# Nanobody design against a Planctomycetia DUF4258 domain-containing protein

Target, the DUF4258 domain-containing protein (possibly one domain of it): MRHRFLWDDEPDIGNVDHIAEHGLTTDDVESAFEDIQKHTTSRSSGRPAIWGVTDDGRMIFVAYEVIDKDENLIYVHTAFEKESD

Starting nanobody, numbered sequentially along the chain: QVQLVESGGGLVQAGGTLKLSCAASGSVSRIKFMAWYRQAPGKQRELVASILSNGDINYADSVKGRFTISKDNAENTLYLRMNSLKPEDTAVYYCKAIKLRPPLGYDYWGQGTQVTVSS

Here is the predicted structure of the unmutated complex.
Amino acid sequence: MRHRFLWDDEPDIGNVDHIAEHGLTTDDVESAFEDIQKHTTSRSSGRPAIWGVTDDGRMIFVAYEVIDKDENLIYVHTAFEKESD
Amino acid sequence: QVQLVESGGGLVQAGGTLKLSCAASGSVSRIKFMAWYRQAPGKQRELVASILSNGDINYADSVKGRFTISKDNAENTLYLRMNSLKPEDTAVYYCKAIKLRPPLGYDYWGQGTQVTVSS
């Protein structure tokens, strides 16, 4: 069952701008869901999360919320690249 | 607050066509998901079709190829064109919307419109 994404492009408050602060596009996040390495939880929020690999090979962390289980509809709260150190 | 009002239901013979409408009013900005559900007597409510604000559409297998969902953003109206109707399509059809960033409660539902398909 494929993930469907709610992307909010409202300036400053939407999740598109939020992930862009970490250098990530919506395509980066969606591609990482196609190459999930690990399912986990966000330590700060308790939200479900993944570690996944983007199409260009970056390992990213994505914390999200399930908005509608029937549609597999999720809202991405944050995403950031694994630090090399 | 969002209000959803369905219309366009009625009695139709098998093989016929109907077009349902769902007019959204009130605080309609940031509605990101809209859908049609249906419920036949004695059955659980089921998804018929859904559309995301980015244009991503999903259909239930039972209606794929016969039904078409669309949305008029200028009028904030969701449509369902139903072709090749069958008696098993008989149900109350409900409009659903999900709005991002209300204080609480993401889901809004209409009161439904009856569709009856006679053989």

All structures and binding outcomes here are computational predictions, and none has been measured.

## Trial 1: D56→G

The CDR2 change D56→G is disfavored by the calculation. In the starting design, which is the first template, D56 forms salt bridges with target R2 and R4, plus a backbone hydrogen bond to R4. Glycine removes the charge and makes the backbone more flexible. The variant cannot be placed reliably on the target, so its contacts are unknown, and it is dropped.

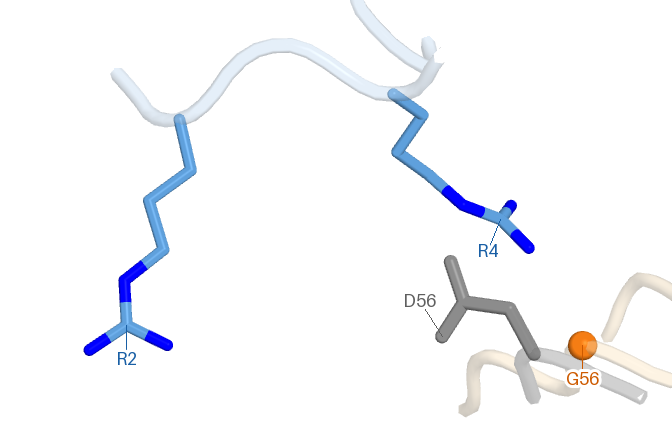
D56→G near target R2 and R4, with the old side chain in gray, the new one in orange and the target's residues in blue. These views use one predicted model apiece and draw its polar contacts as dashes; only those that persist from model to model count as bonds in the text.

## Trial 2: D56→S

With D56→S, predicted affinity decreases. Serine hydrogen-bonds to target R4 but cannot form either salt bridge. Binder K32 gains a contact with target L6, and binder Y37 a hydrogen bond to target D68, without making up the loss. Both replacements suggest that this arginine pair wants a negative charge opposite it, and D56 stays.

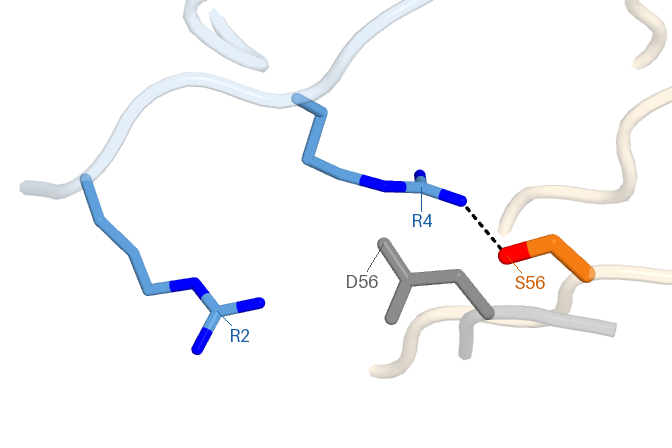
D56→S beside target R2 and R4.

## Trial 3: R101→S

R101→S, in CDR3, is predicted to be tolerated, with no clear gain or loss. Neither arginine nor serine makes a lasting contact with the target, which probably explains the indifference. The template keeps R101.

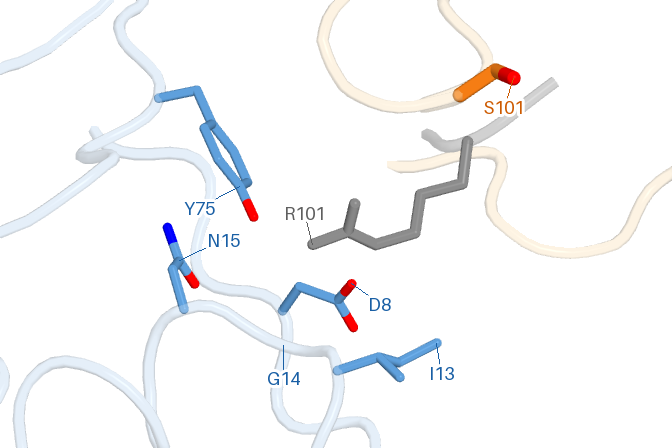
R101→S, shown with target D8, I13, G14, N15 and Y75.

## Trial 4: F33→Y/L52→Y

The calculation disfavors F33→Y/L52→Y. In the template, F33 in CDR1 rests against target E71 and L73, while L52 in CDR2 lies against R4 and L73. Two tyrosines may bring too much bulk or polarity around the same target leucine. However, the variant has no dependable modelled pose and neither change is tested alone. Both are discarded.

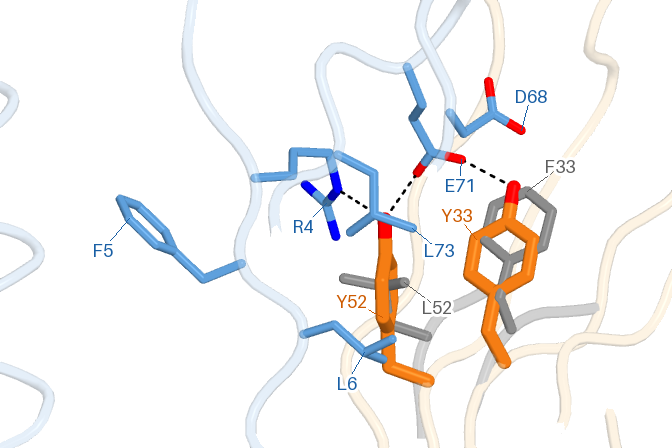
F33→Y/L52→Y among target R4, F5, L6, D68, E71 and L73.

## Trial 5: F33→L/N54→Y

Predicted affinity increases with F33→L/N54→Y. N54, in CDR2, has no persistent partner, whereas Y54 lies against target W7 and hydrogen-bonds to the backbone of target F5. Tyrosine suits such a spot, offering a ring for the tryptophan and a hydroxyl for the backbone. The smaller L33 keeps the contact with target E71 but gives up L73.

Elsewhere, binder K32 meets target L6, binder I57 gains a backbone hydrogen bond to target R2, and binder I98 leaves target I67. The new tyrosine contacts are a plausible source of the gain, though the two changes are not separated. This variant becomes the template.

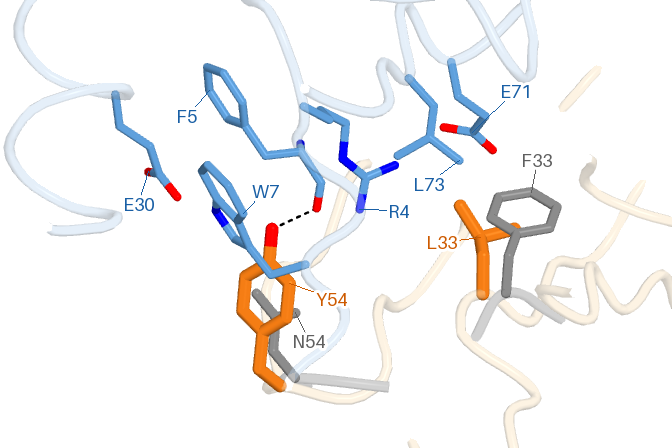
F33→L/N54→Y with target R4, F5, W7, E30, E71 and L73.

## Trial 6: N58→A

The CDR2 change N58→A leaves predicted affinity about the same. In the current template, N58 only grazes target R2, R4 and E71. Alanine sits against R4, and binder Y37 picks up a hydrogen bond to E71. The asparagine appears to contribute little, but removing it brings no advantage, so the template stands.

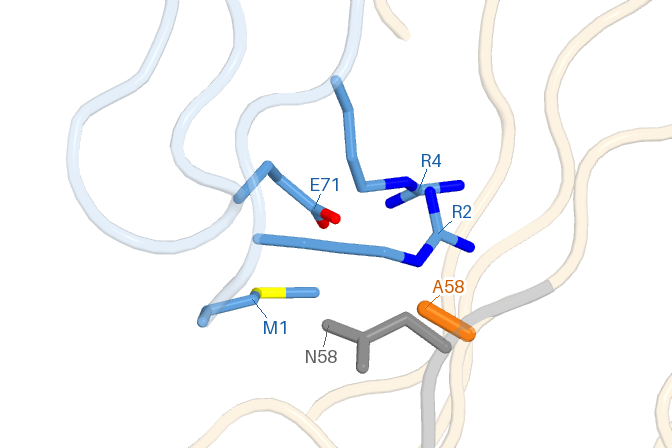
N58→A near target M1, R2, R4 and E71.

## Trial 7: S50→I/G105→A

S50→I/G105→A is predicted to be severely damaging. S50, in CDR2, hydrogen-bonds to both target R4 and E71, while G105, in CDR3, only brushes target I67. The variant yields no trustworthy pose. Losing a hydroxyl between two charged residues is a likely cause, though this trial cannot exclude an effect of the alanine. Neither change is kept.

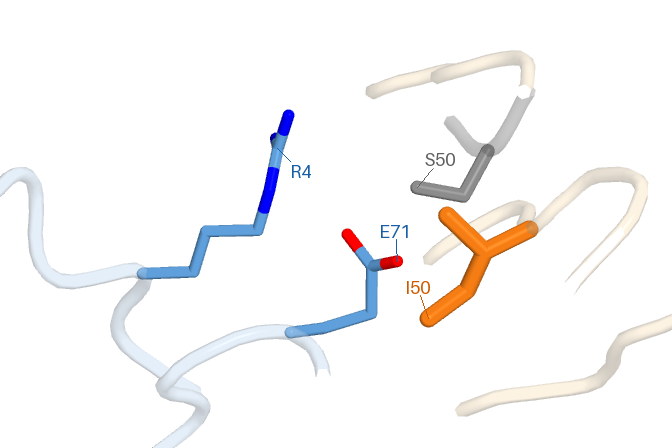
S50→I beside target R4 and E71.

## Trial 8: N58→W/D107→T

N58→W/D107→T is favored by the calculation. Where asparagine makes only glancing contacts, W58 spreads against target M1 and R4, whose long side chains suit a broad aromatic ring. In CDR3, D107 puts a negative charge close to target D68, and the neutral T107 removes it while making only slight contact.

Binder Y37 also gains a hydrogen bond to target E71, and binder K96 a salt bridge to the same residue. Added packing and reduced repulsion may both help, and both changes enter the template.

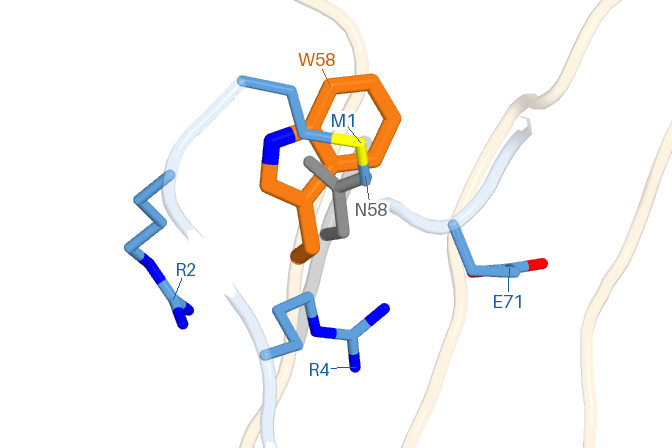
N58→W with target M1, R2, R4 and E71.

## Trial 9: I57→V

I57→V is neutral in the calculation. Both residues make the same hydrogen bond to target R2 through the backbone, so shortening this CDR2 side chain would be expected to matter little. I57 remains.

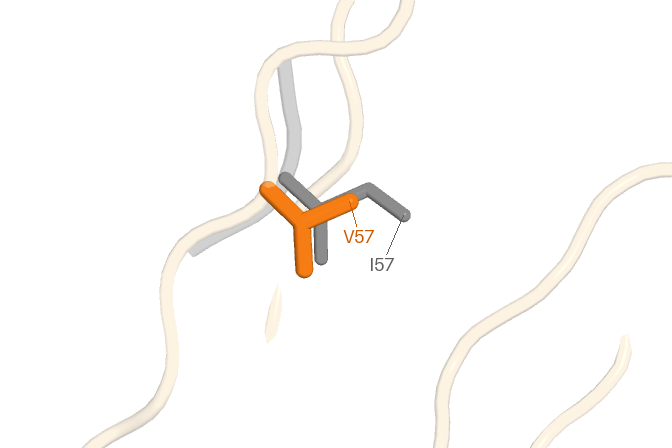
I57→V, with no target residue close enough to be drawn.

## Trial 10: R30→T/G105→S

Predicted affinity hardly moves with R30→T/G105→S. Threonine gives up the salt bridges that R30, in CDR1, makes with target D8 and E10. S105 skims target I67 much as glycine does, and binder L33 gains a contact with target L73. The salt bridges to this target loop may be worth little, as is common for solvent-exposed pairs, or their loss may be offset. The template is unchanged.

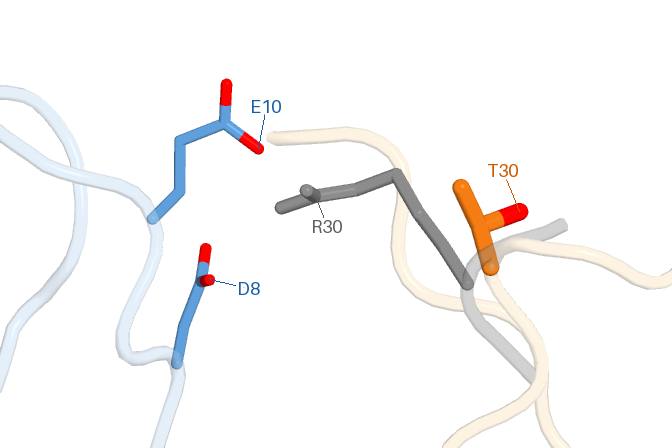
R30→T near target D8 and E10.

## Trial 11: P102→D

The CDR3 change P102→D is predicted to be tolerated, without benefit. Proline makes only marginal contact with target D8, and aspartate has no regular partner. The new charge apparently stays far enough from the target's acidic residues to cost little. It is not carried forward.

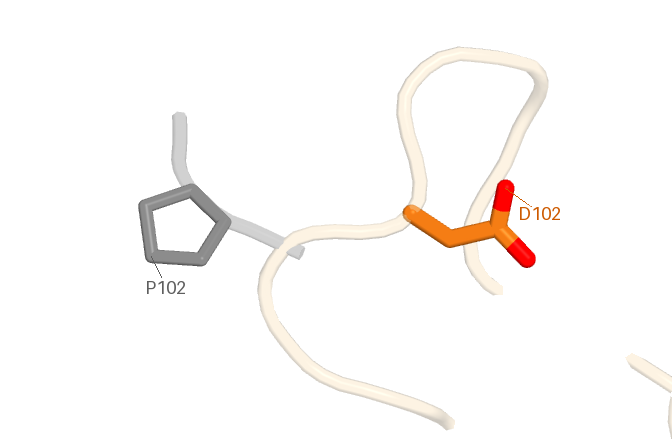
P102→D, with the old binder laid onto the new pose and no target residue near enough to be drawn.

## Trial 12: L33→I/Y54→F

With L33→I/Y54→F, predicted affinity decreases sharply. F54 still lies against target W7 and also meets D9, but without a hydroxyl it loses the hydrogen bond to the backbone of target F5. I33 contacts target L73 instead of E71, and binder Y37 loses both its contact with target D70 and its hydrogen bond to E71.

These chemically modest changes thus disturb two parts of the interface, and either could account for the drop. The template keeps L33 and Y54.

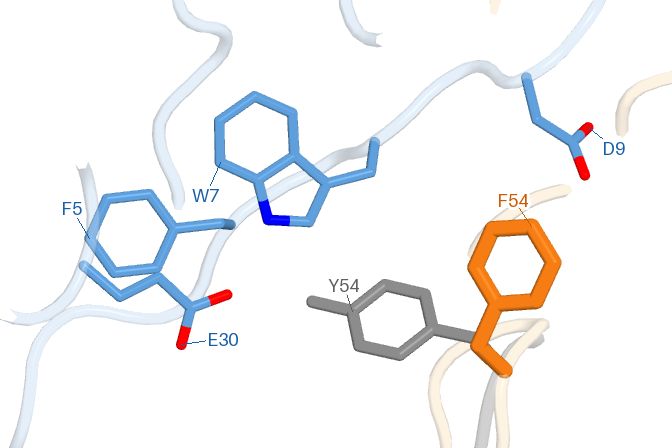
Y54→F with target F5, W7, D9 and E30.

## Trial 13: L33→P/L100→Y

The pair L33→P/L100→Y is disfavored by the calculation. L100, in CDR3, touches target L6 and D8. Tyrosine instead reaches L6, E65, I67 and Y75, and hydrogen-bonds to E65. P33 trades target E71 for L73, which binder L52 now also touches. Binder R101 gains a salt bridge to target D8, and the hydrogen bond from binder Y37 moves from target E71 to D70.

Meanwhile, binder Y54 loses its hold on both target F5 and W7. That loss may outweigh the gains, and proline may strain the binder's backbone, so the result does not settle the value of a ring at position 100. Both changes are dropped.

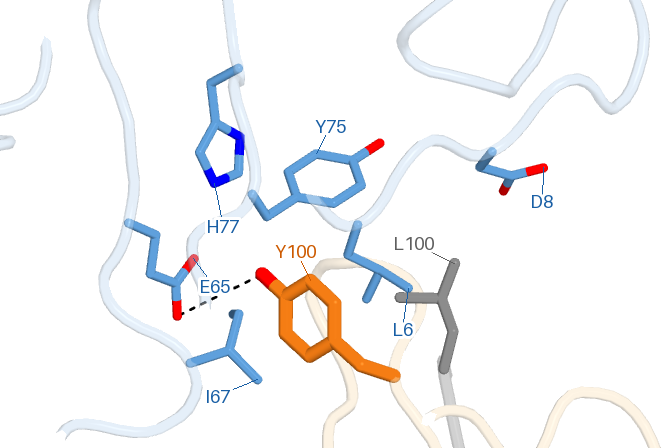
L100→Y among target L6, D8, E65, I67, Y75 and H77.

## Trial 14: L52→A/L104→I

L52→A/L104→I is predicted to be highly damaging. L52 lies against target R4, which alanine scarcely reaches, and binder Y54 loses its hydrogen bond to the backbone of target F5. Position 104, in CDR3, has no consistent target contact with either side chain. This points toward L52 as a support for CDR2, although an indirect effect of I104 remains possible. The template stays as it is.

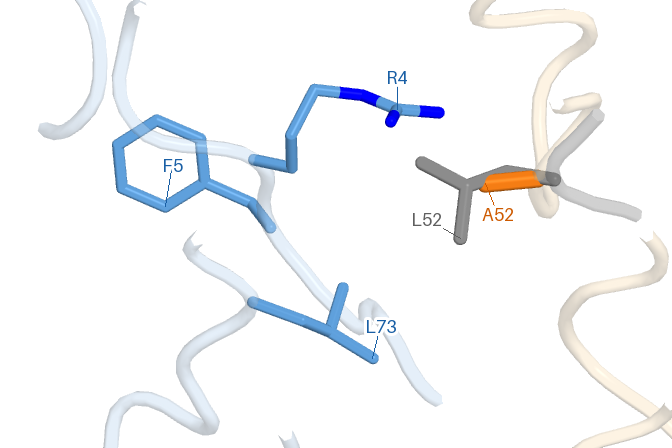
L52→A near target R4, F5 and L73.

## Trial 15: S50→A

Predicted affinity decreases steeply with S50→A. The change removes only the hydroxyl that hydrogen-bonds to target R4 and E71, yet the variant can no longer be positioned with confidence. Since alanine adds no bulk, the missing hydrogen bonds are the likely cause, and they could explain the isoleucine variant in trial 7 as well. S50 is retained.

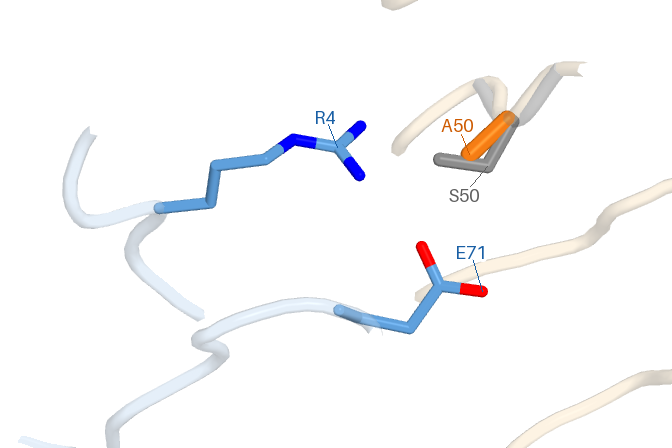
S50→A beside target R4 and E71, with the variant laid onto the earlier design's pose.

## Trial 16: L100→W

L100→W is predicted to be advantageous. Tryptophan keeps leucine's contacts with target L6 and D8, extends to I67 and Y75, and adds a hydrogen bond to D8. Its large ring seems well matched to the hydrophobic surface of these target strands, with a ring NH available for the neighboring aspartate.

Binder L33 gains a contact with target L73 and binder Y37 one with target E71, while binder D56 loses its backbone hydrogen bond to target R4. As the only change, W100 earns the credit and joins the template.

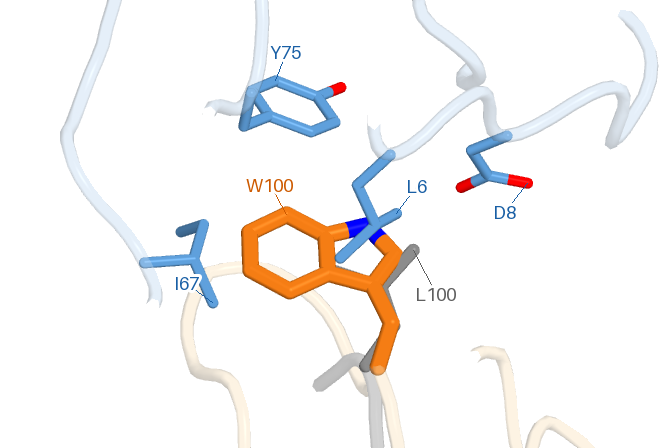
L100→W with target L6, D8, I67 and Y75.

## Trial 17: W58→D/W100→L

The calculation strongly disfavors W58→D/W100→L. D58 loses the packing against target M1 and R4, and only grazes R2 and R4 despite its complementary charge. L100 gives up target I67 and the hydrogen bond to D8. Binder D56 regains its backbone bond to target R4, but binder L33, L47 and Y54 lose packing against target L73, M1 and F5, respectively.

Returning to L100 undoes the gain of trial 16, so W58→D cannot take all the blame. Still, position 58 seems to benefit more from a broad surface than from a charge. Both tryptophans stay.

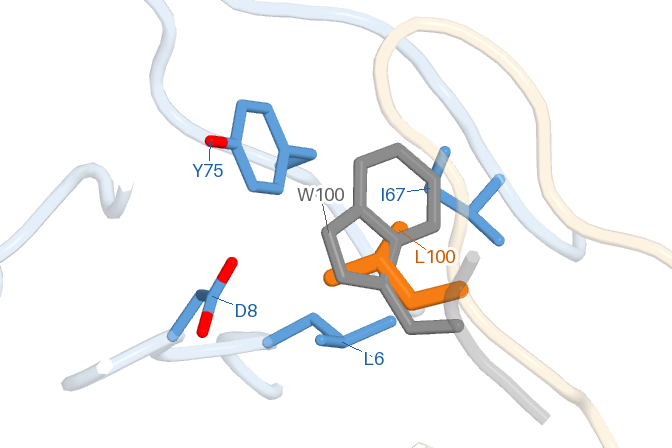
W100→L with target L6, D8, I67 and Y75.

## Trial 18: Y54→D/W100→L

Y54→D/W100→L is predicted to be damaging. Y54 lies against target F5 and W7 and hydrogen-bonds to the F5 backbone, whereas the short, charged D54 finds no stable partner. L100 again loses target I67 and the bond to D8, and binder L33 and Y37 lose packing against target L73 and E71, respectively. The return to leucine is already expected to cost affinity, so the share due to D54 is uncertain. Neither change is kept.

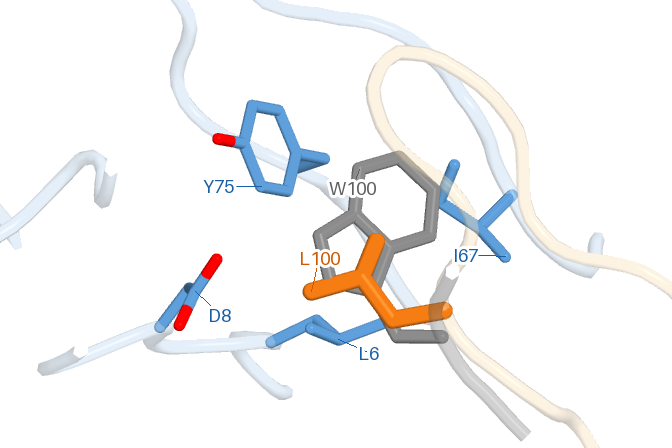
W100→L shown against target L6, D8, I67 and Y75.

## Final design

The best design is the template from trial 16: QVQLVESGGGLVQAGGTLKLSCAASGSVSRIKLMAWYRQAPGKQRELVASILSYGDIWYADSVKGRFTISKDNAENTLYLRMNSLKPEDTAVYYCKAIKWRPPLGYTYWGQGTQVTVSS

It carries F33→L/N54→Y/N58→W/L100→W/D107→T. The calculation favors it by a wide margin over the starting nanobody and models its interface with confidence.

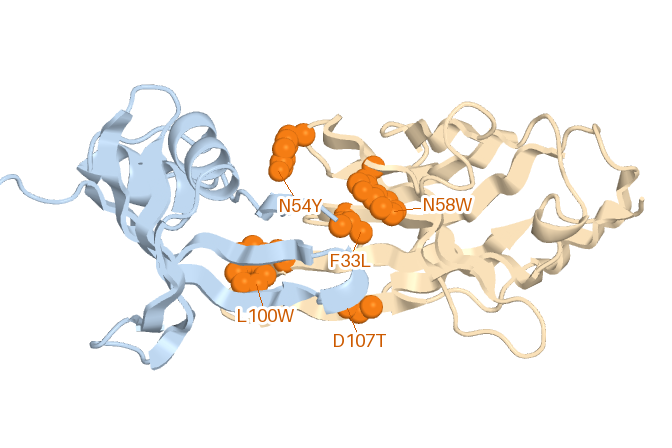
The whole final complex, with the target in pale blue, the binder in pale orange and the side chains that differ from the start as orange spheres.

## What this target wants from a binder

The predictions favor a CDR2 built around target R4. Single changes support a small hydroxyl side chain at binder position 50, bridging R4 and E71, and an acid at 56, facing R2 and R4. Paired changes suggest leucine at 52 against R4, tryptophan at 58 against M1 and R4, and tyrosine at 54, with its ring against F5 and W7 and its hydroxyl bonded to the backbone.

In CDR3, the clearest predicted preference is for tryptophan at 100, covering target L6, I67 and Y75 and hydrogen-bonding to D8. The acidic patch of target D68, D70 and E71 is met by binder K96 and framework Y37, both untested, and by a neutral residue at 107. Leucine at 33 fits against target E71 and L73, though it is only assessed alongside other changes.

The predictions argue against removing the hydroxyl at binder position 50 or the charge at 56. More tentatively, they discourage shrinking 52, replacing the rings at 54 and 58 with aspartate, placing an acid near target D68, or making changes that detach Y54 from the target backbone. The substitutions tried at binder positions 30, 57, 101 and 102 make little predicted difference.